User: The target is a bacterial sugar phosphate isomerase/epimerase: MEAASYINQFQSKIVCFYFDCGNIMEYGWPDHWIKILGTRIAKVHIKEYSRKIAEKQGRGAGYGVKLLEGDVNWPAVMKALDDIGYNNWTTIEQPGGDSAEGLKDLYNRLTKIHAS

The starting nanobody, numbered sequentially, is: QVQLQESGGGLVQAGGSLRLSCAASGSSSPFDYMGWYRQAPGKQRELVAHSSIGGETDYADSVKGRFTISRDNAKNTVYLQMNSLKPEDTAVYYCNALEITDPYYRTFYWGQGTQVTVSS

Predicted starting complex, target first:
């Protein structure tokens, strides 16, 4: 399929500075896109997305899930980032992450993502 | 800009001890979480220990009873005391920190790593 090459030609200019793992789920698979974009990725945003919920309730509803509760393949994403040599800081987002309890939950889920 | 600098790594014989330090610069307040991860050649990076700003700690099962994490919030520094070291503990050890940068985003920083080598 020529779609990956075509998308790389157009999407590399849009994504080259900031790669959002959740947002990219509307356009494909984040681990595949990380391999395509390579070192063009300057910054990474860790965010979950559920295609299942989005298909039933609309695209915006897909963002309403916690890390590890959606359809992002985090082991594949982390391996892809490691394979391209990404070693920069990341930003992280999850629903309910602004309370003390929510921040603890976010950190615990993030540690599982990095351990996978 | 936040920077994390690890120190204290080196070569040690099995059964020995090392103390790692990670000093953070570029932040005026303590981080919500600081922790230690490690990565051996050909393996994925794994959590070793973490500490919340409130003093709650957690450890990987493989290091419980041997390693102790501690923080000095005034110096913005996290420590890892590693006792009873084993060859399996050989890895690059990375400091990490979690910071609240605005109401919606958290920022996760990594240090450059420090090598720990445990010989038999």
């Amino acid at each position: 399929m020529e779609a990956a090459s075509y998308i790389n030609q157009f999407q590399s200019k849009i994504v080259c500075f900031y790669f959002d793992c959740g947002n990219i789920m509307e356009y494909g698979w984040p681990d595949h896109w990380i391999k395509i974009l390579g070192t063009r990725i300057a910054k990474v945003h860790i965010k979950e997305y559920s295609r299942k919920i989005a298909e039933k309730q609309g695209r915006g509803a897909g963002y309403g899930v916690k890390l590890l509760e959606g359809d992002v393949n985090w082991p594949a994403v982390m391996k892809a980032l490691d394979d391209i040599g990404y070693n920069n800081w990341t930003t992280i987002e999850q629903p309910g992450g602004d309370s003390a309890e929510g921040l603890k939950d976010l950190y615990n889920r993030l540690t599982k993502i990095h351990a996978s | 800009q936040v920077q994390l600098q690890e120190s204290g790594g080196g070569l040690v014989q099995a059964g020995g001890s090392l103390r790692l330090s990670c000093a953070a610069s570029g932040s005026s307040s303590p981080f919500d979480y600081m922790g230690w991860y490690r990565q051996a050649p050909g393996k994925q990076r794994e959590l070793v220990a973490h500490s919340s700003i409130g003093g709650e700690t957690d450890y990987a099962d493989s290091v419980k009873g041997r390693f102790t994490i501690s923080r000095d919030n005034a110096k913005n520094t996290v420590y890892l005391q590693m006792n009873s070291l084993k060859p399996e503990d050989t890895a690059v050890y990375y400091c990490n920190a979690l910071e609240i940068t605005d109401p919606y985003y958290r920022t996760f920083y990594w240090g450059q790593g420090t090598q720990v080598t445990v010989s038999s």

Reply: All structures and binding outcomes here are computational estimates, and none has been measured.

User: Would Y33R/Y105F likely compromise the binder's hold on the target?

Reply: Yes, a weaker hold is predicted. CDR1 trades a ring for a positive charge and CDR3 loses a hydroxyl, but neither parent nor variant is placed reliably enough to show why.

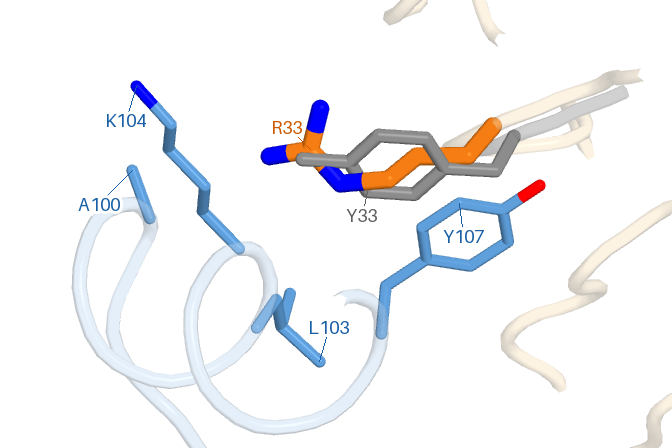
Y33R near target A100, L103, K104 and Y107, with the old side chain gray, the new one orange and target residues blue. Each close-up shows one of several predicted models, with close polar atoms joined by dashes; the description keeps to bonds found in a majority of the models.

User: Would swapping the parent for Y33M/R106W improve our hit?

Reply: No, it is a predicted setback. Methionine in CDR1 and a bulky tryptophan in CDR3 leave the binding position unresolved, so contacts offer no explanation.

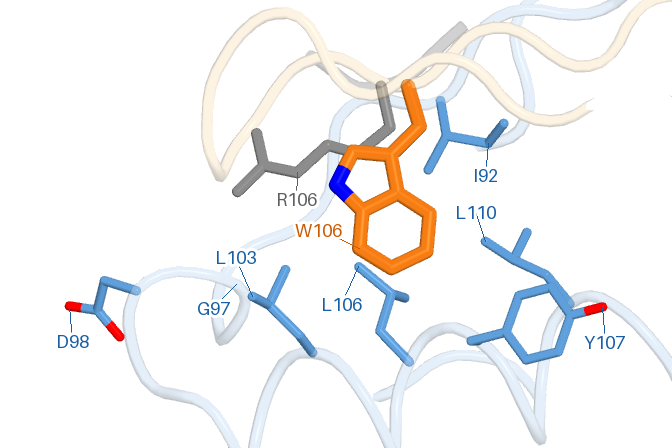
R106W near target I92, L103 and L106.

User: Might T107M/Y109V be expected to bind more poorly?

Reply: No, similar binding is expected. Both CDR3 side chains become nonpolar without settling the nanobody on the target, and the parent stays.

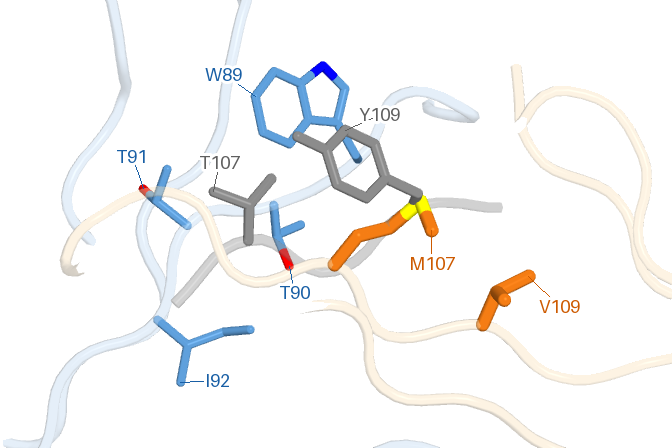
T107M/Y109V beside target W89 through I92.

User: Predict the outcome of D32G/F108R on complex formation.

Reply: It is predicted to be disfavoured. CDR1 loses an acid and CDR3 exchanges a hydrophobic ring for a charge, with no trustworthy contacts to interpret.

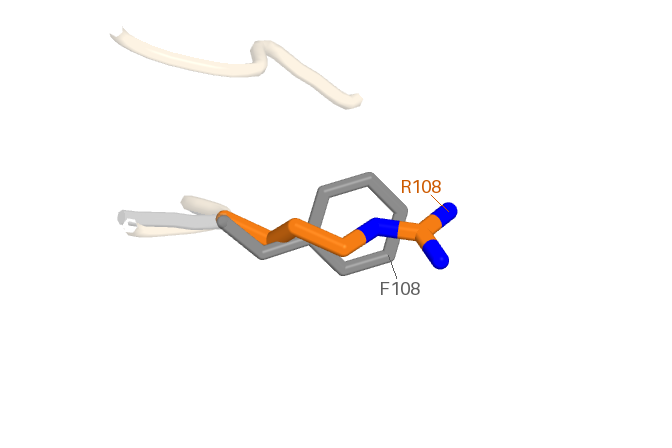
F108R, with the old binder overlaid on the new pose.

User: How would G35Y/Y104L change engagement with the target?

Reply: It weakens predicted engagement. A ring is added in CDR1 and another removed from CDR3, but the placement remains uncertain, as does the cause.

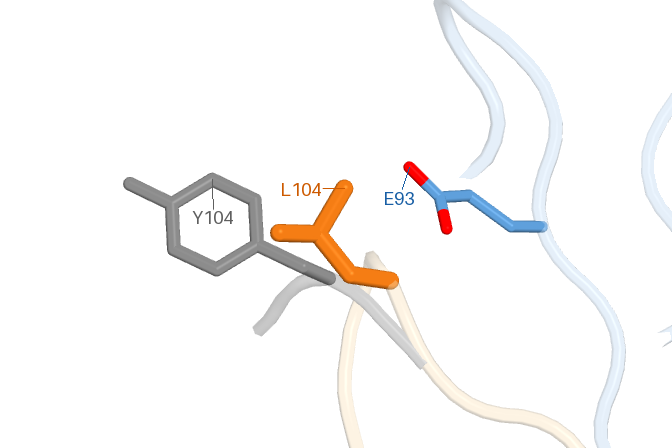
Y104L near target E93.

User: Would N96D/Y105L/R106Y likely compromise the hold?

Reply: Unlikely; the computed hold stays about the same. CDR3 becomes more negative yet finds no convincing site, so the starting design remains the parent.

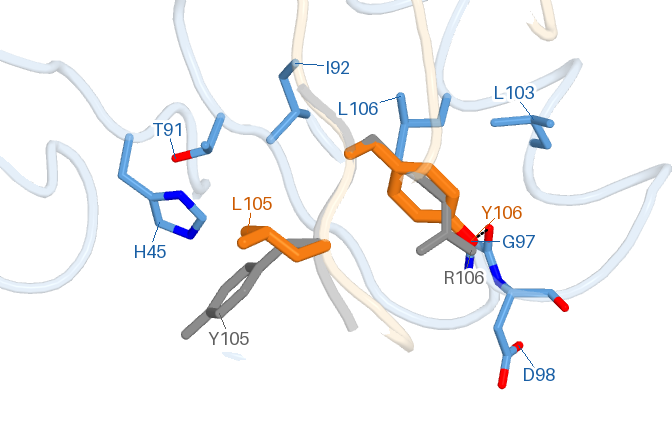
Y105L/R106Y near target H45, T91, I92 and L103.

User: Would swapping the parent for I100A/R106A improve our hit?

Reply: Yes, it is a predicted improvement and becomes the parent. A credible complex emerges: in CDR3, A106 forms a backbone hydrogen bond with target strand residue I92, while A100 grazes target G97 and L103. Smaller side chains may let the loop reach that strand, though the two mutations cannot be credited separately.

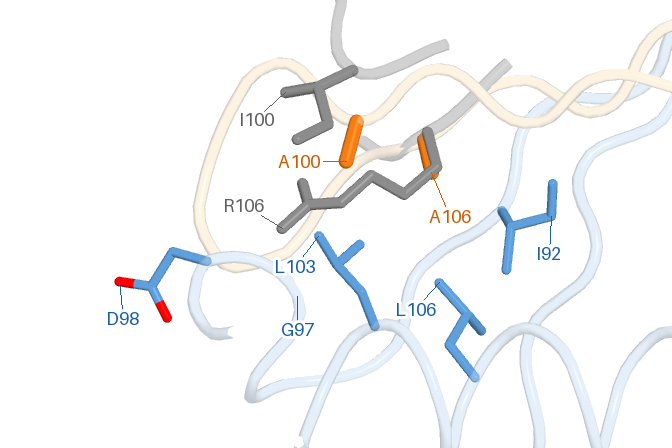
I100A/R106A near target I92, G97 and L103.

User: Might D102T/T107V bind more poorly?

Reply: No, better binding is expected, and both CDR3 mutations are carried forward. Binder position 102 still brushes target G97, and 107 still rests on target W89. Valine may suit that ring better than polar threonine, but the unchanged contacts leave the cause open.

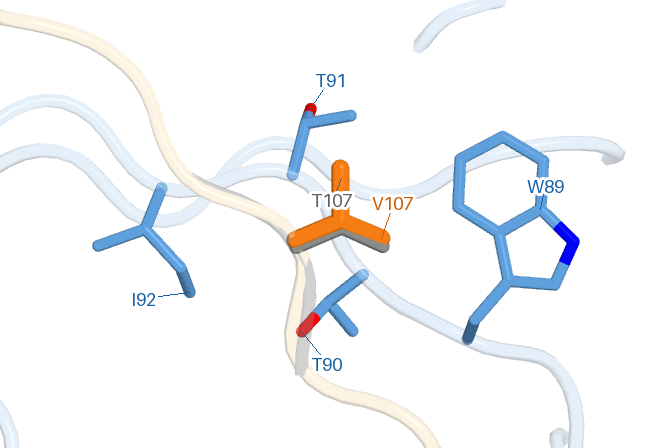
T107V beside target W89 through I92.

User: Predict the outcome of D32P/N96L/Y109K on complex formation.

Reply: It is predicted to be strongly disfavoured. In the parent, D32 lies against target L103, N96 hydrogen-bonds to target Y107, and Y109 meets target W89. The variant has no reliable placement, perhaps because these supports are all disturbed together.

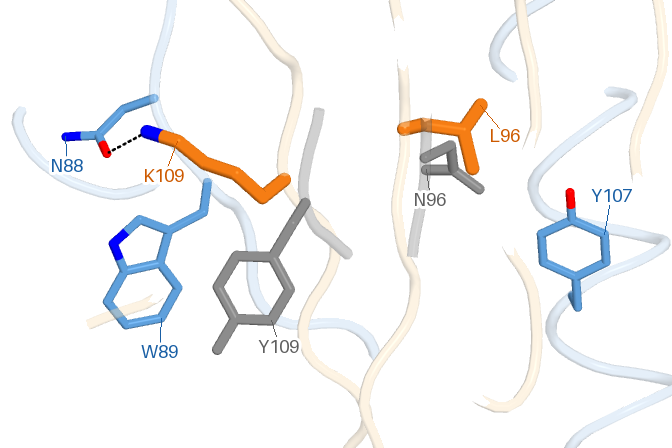
N96L/Y109K near target N88, W89 and Y107.

User: How would Y105L/F108A change engagement?

Reply: It weakens modelled engagement. Binder L105 keeps the tyrosine's contact with target E93 but loses target H45. Binder A108 retains the backbone bond to target T90 but gives up the ring's packing against target I92, Y107, L110 and H114. Hydrogen bonds from binder N96 and P103 also vanish, and new packing by binder L98 and A106 apparently cannot compensate.

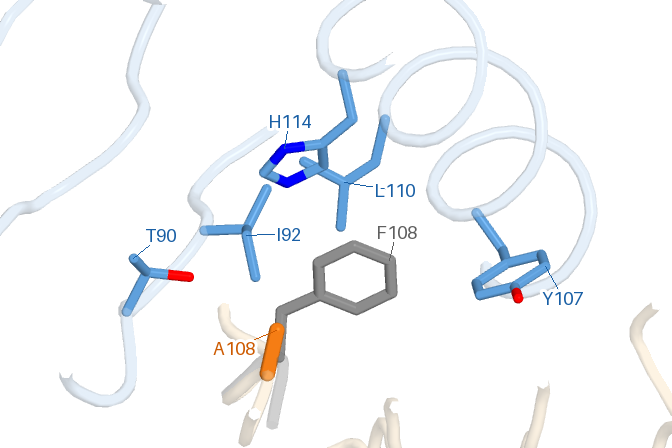
F108A near target T90, I92, Y107, L110 and H114.

User: Would D58Y/P103G/F108A likely compromise the hold?

Reply: Unlikely; the hold is predicted to tighten, and this becomes the parent. Binder A108 again keeps only its backbone bond to target T90. Binder G103 drops proline's contacts with target G96, G97 and D98, while position 58 in CDR2 has no lasting contact before or after.

Elsewhere in the binder, framework Y37 moves its hydrogen bond from target T111 to H114 and leans on that histidine, L98 gains target L103, and N96 and Y104 lose hydrogen bonds. A flexible glycine and a smaller residue 108 may let the nanobody resettle against the helices. Since F108A also appears in the previous setback, its effect cannot be read alone.

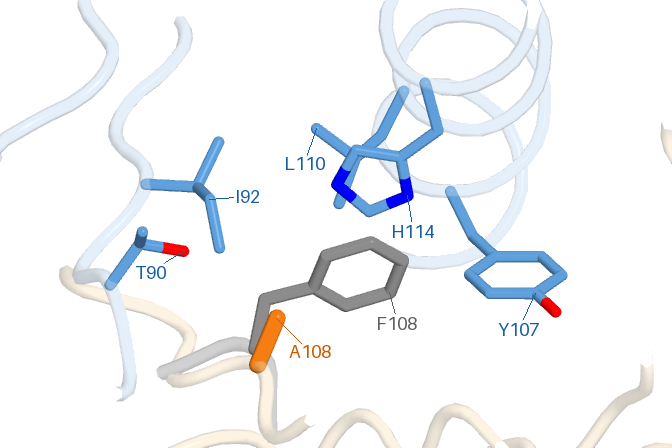
F108A beside target T90, I92, Y107, L110 and H114.

User: Would swapping the parent for I53V/T101L improve our hit?

Reply: No, it is predicted to be a lateral change. Neither position, in CDR2 and CDR3 respectively, holds a target contact before or after. Binder Y104 regains a backbone bond to target Q94 without evident benefit.

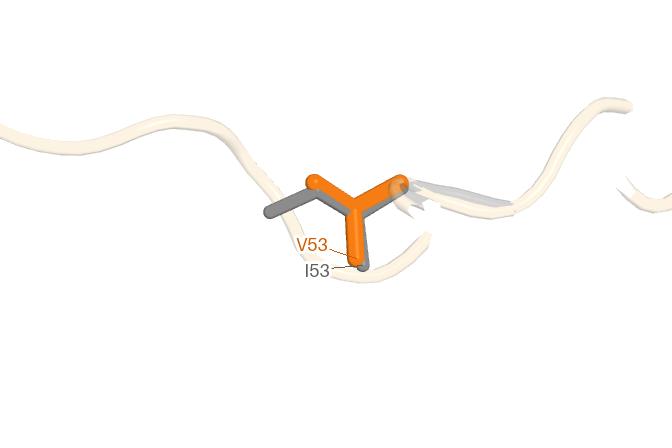
I53V, with no target residue close enough to draw.

User: Might F31I/Y105L bind more poorly?

Reply: No, similar binding is expected. CDR1 position 31 stays off the interface. Binder L105 loses target H45 and binder L98 loses target L103, suggesting those contacts are dispensable here.

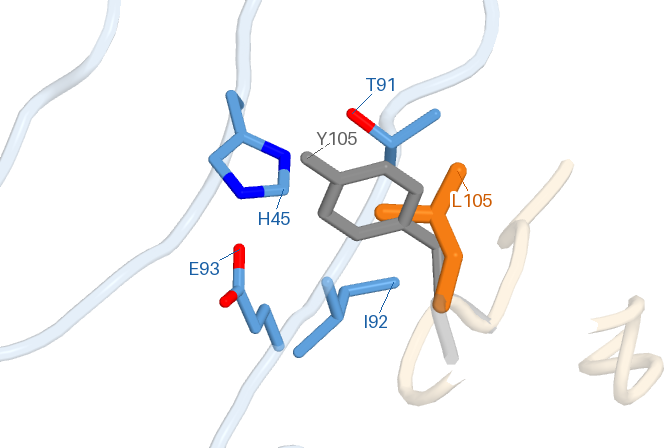
Y105L near target H45, T91, I92 and E93.

User: Predict the outcome of S29L/Y105L on complex formation.

Reply: It is predicted to be disfavoured. Binder L105 again keeps only target E93, CDR1 position 29 makes no persistent contact either way, and the backbone of binder G111 gains a hydrogen bond to target N87. These contacts don't explain the decline.

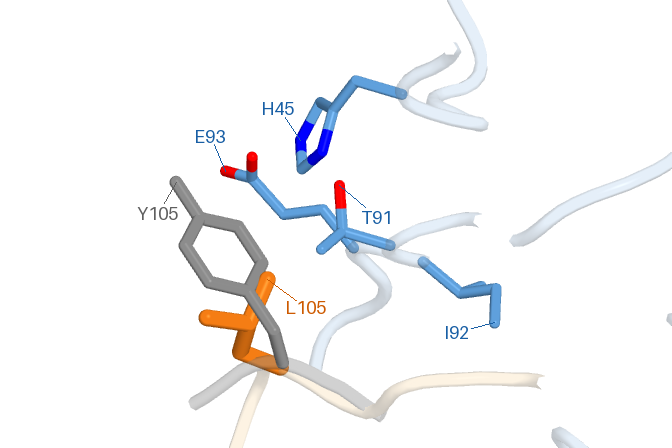
Y105L beside target H45, T91, I92 and E93.

User: How would I53V/Y105L change engagement?

Reply: It leaves predicted engagement essentially unchanged. Binder position 53 remains uninvolved, and losing the tyrosine's contact with target H45 again seems tolerable.

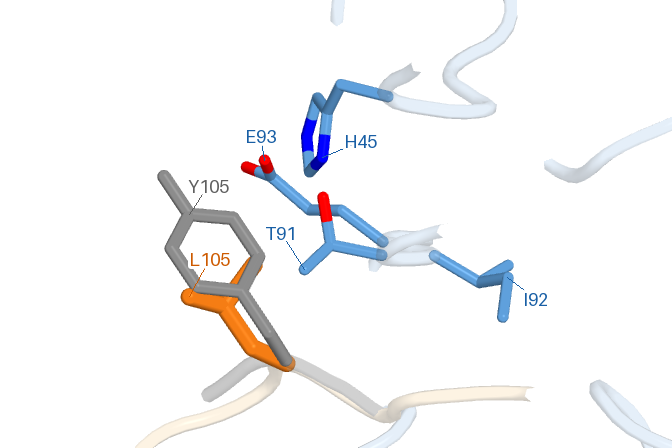
Y105L with target H45, T91, I92 and E93.

User: Would S29L/F31I/Y105L likely compromise the hold?

Reply: Unlikely; the modelled hold is about the same, so the parent stays. The contact losses match those of F31I/Y105L, while binder Q1 now reaches target W89. The S29L/Y105L pair is therefore not consistently harmful.

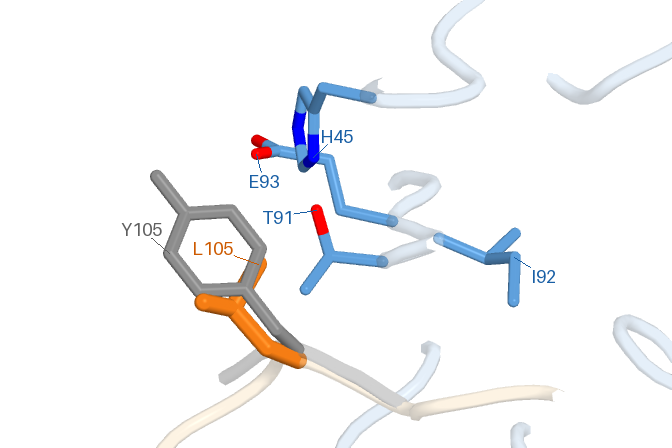
Y105L near target H45 and T91 through E93.

User: Would swapping the parent for H50I/N96S improve our hit?

Reply: No, it is a large predicted setback. The parent's H50, in CDR2, sits against target Y107, and its N96 just reaches target H114. The variant loses any dependable placement. Branched isoleucine may fit the tyrosine less well than a flat histidine, though N96S could contribute.

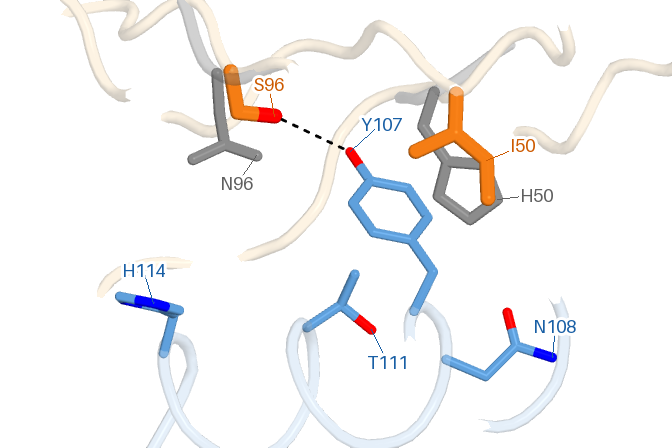
H50I/N96S near target Y107, N108, T111 and H114.

User: Might Y33Q/Y109I bind more poorly?

Reply: Yes, much poorer binding is expected. In the parent, Y33 lies against target K104 and Y107, and Y109 against target W89. Without these rings no credible complex forms, suggesting that at least one supplies important aromatic packing.

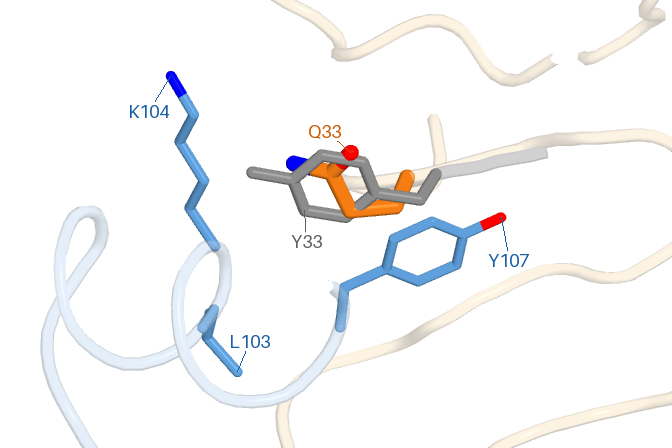
Y33Q near target L103, K104 and Y107.

User: Predict the outcome of H50L/A100W on complex formation.

Reply: It is predicted to be strongly disfavoured. The parent's H50 contacts target Y107 and its A100 nestles against target L103, whereas the variant cannot be placed reliably. Tryptophan may be too large here, but the other variant replacing H50 also fares badly, so either mutation could be responsible.

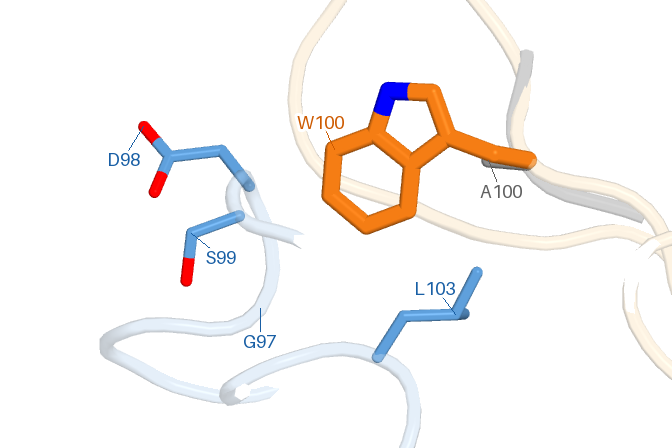
A100W near target G97, D98, S99 and L103.

User: Which design is best overall?

Reply: The D58Y/I100A/D102T/P103G/R106A/T107V/F108A variant: QVQLQESGGGLVQAGGSLRLSCAASGSSSPFDYMGWYRQAPGKQRELVAHSSIGGETYYADSVKGRFTISRDNAKNTVYLQMNSLKPEDTAVYYCNALEATTGYYAVAYWGQGTQVTVSS

It is predicted to bind far better than the start, with moderate confidence in its interface.

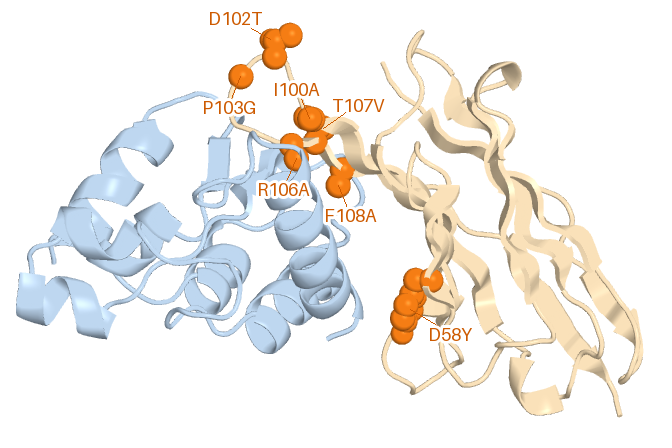
The final complex, with the target pale blue, the binder pale orange and mutated side chains as orange spheres.

User: What does this target want from a binder?

Reply: The predictions favour a CDR3 lying along the target's strand, with binder A106 and A108 bonding through their backbones to target I92 and T90. They favour small side chains at binder 100 and 106, and a valine and an aromatic ring at binder 107 and 109 against target W89.

On the helices, they favour rings at binder 33 and 50 against target Y107, with binder D32, L98 and A100 around target L103. Binder E56 forms a salt bridge with target K104. From the framework, Y37 and W110 meet target H114, and L47 meets target T111, although no variant tests these residues, E56 or L98.

The predictions argue against aliphatic replacements for binder H50, bulk at binder 100, and removing the rings of binder Y33 and Y109. Changes to binder D32 and N96 also appear in large setbacks, while Y105L is often tolerated but never part of a gain. Every variant combines mutations, so these single-position preferences remain inferences.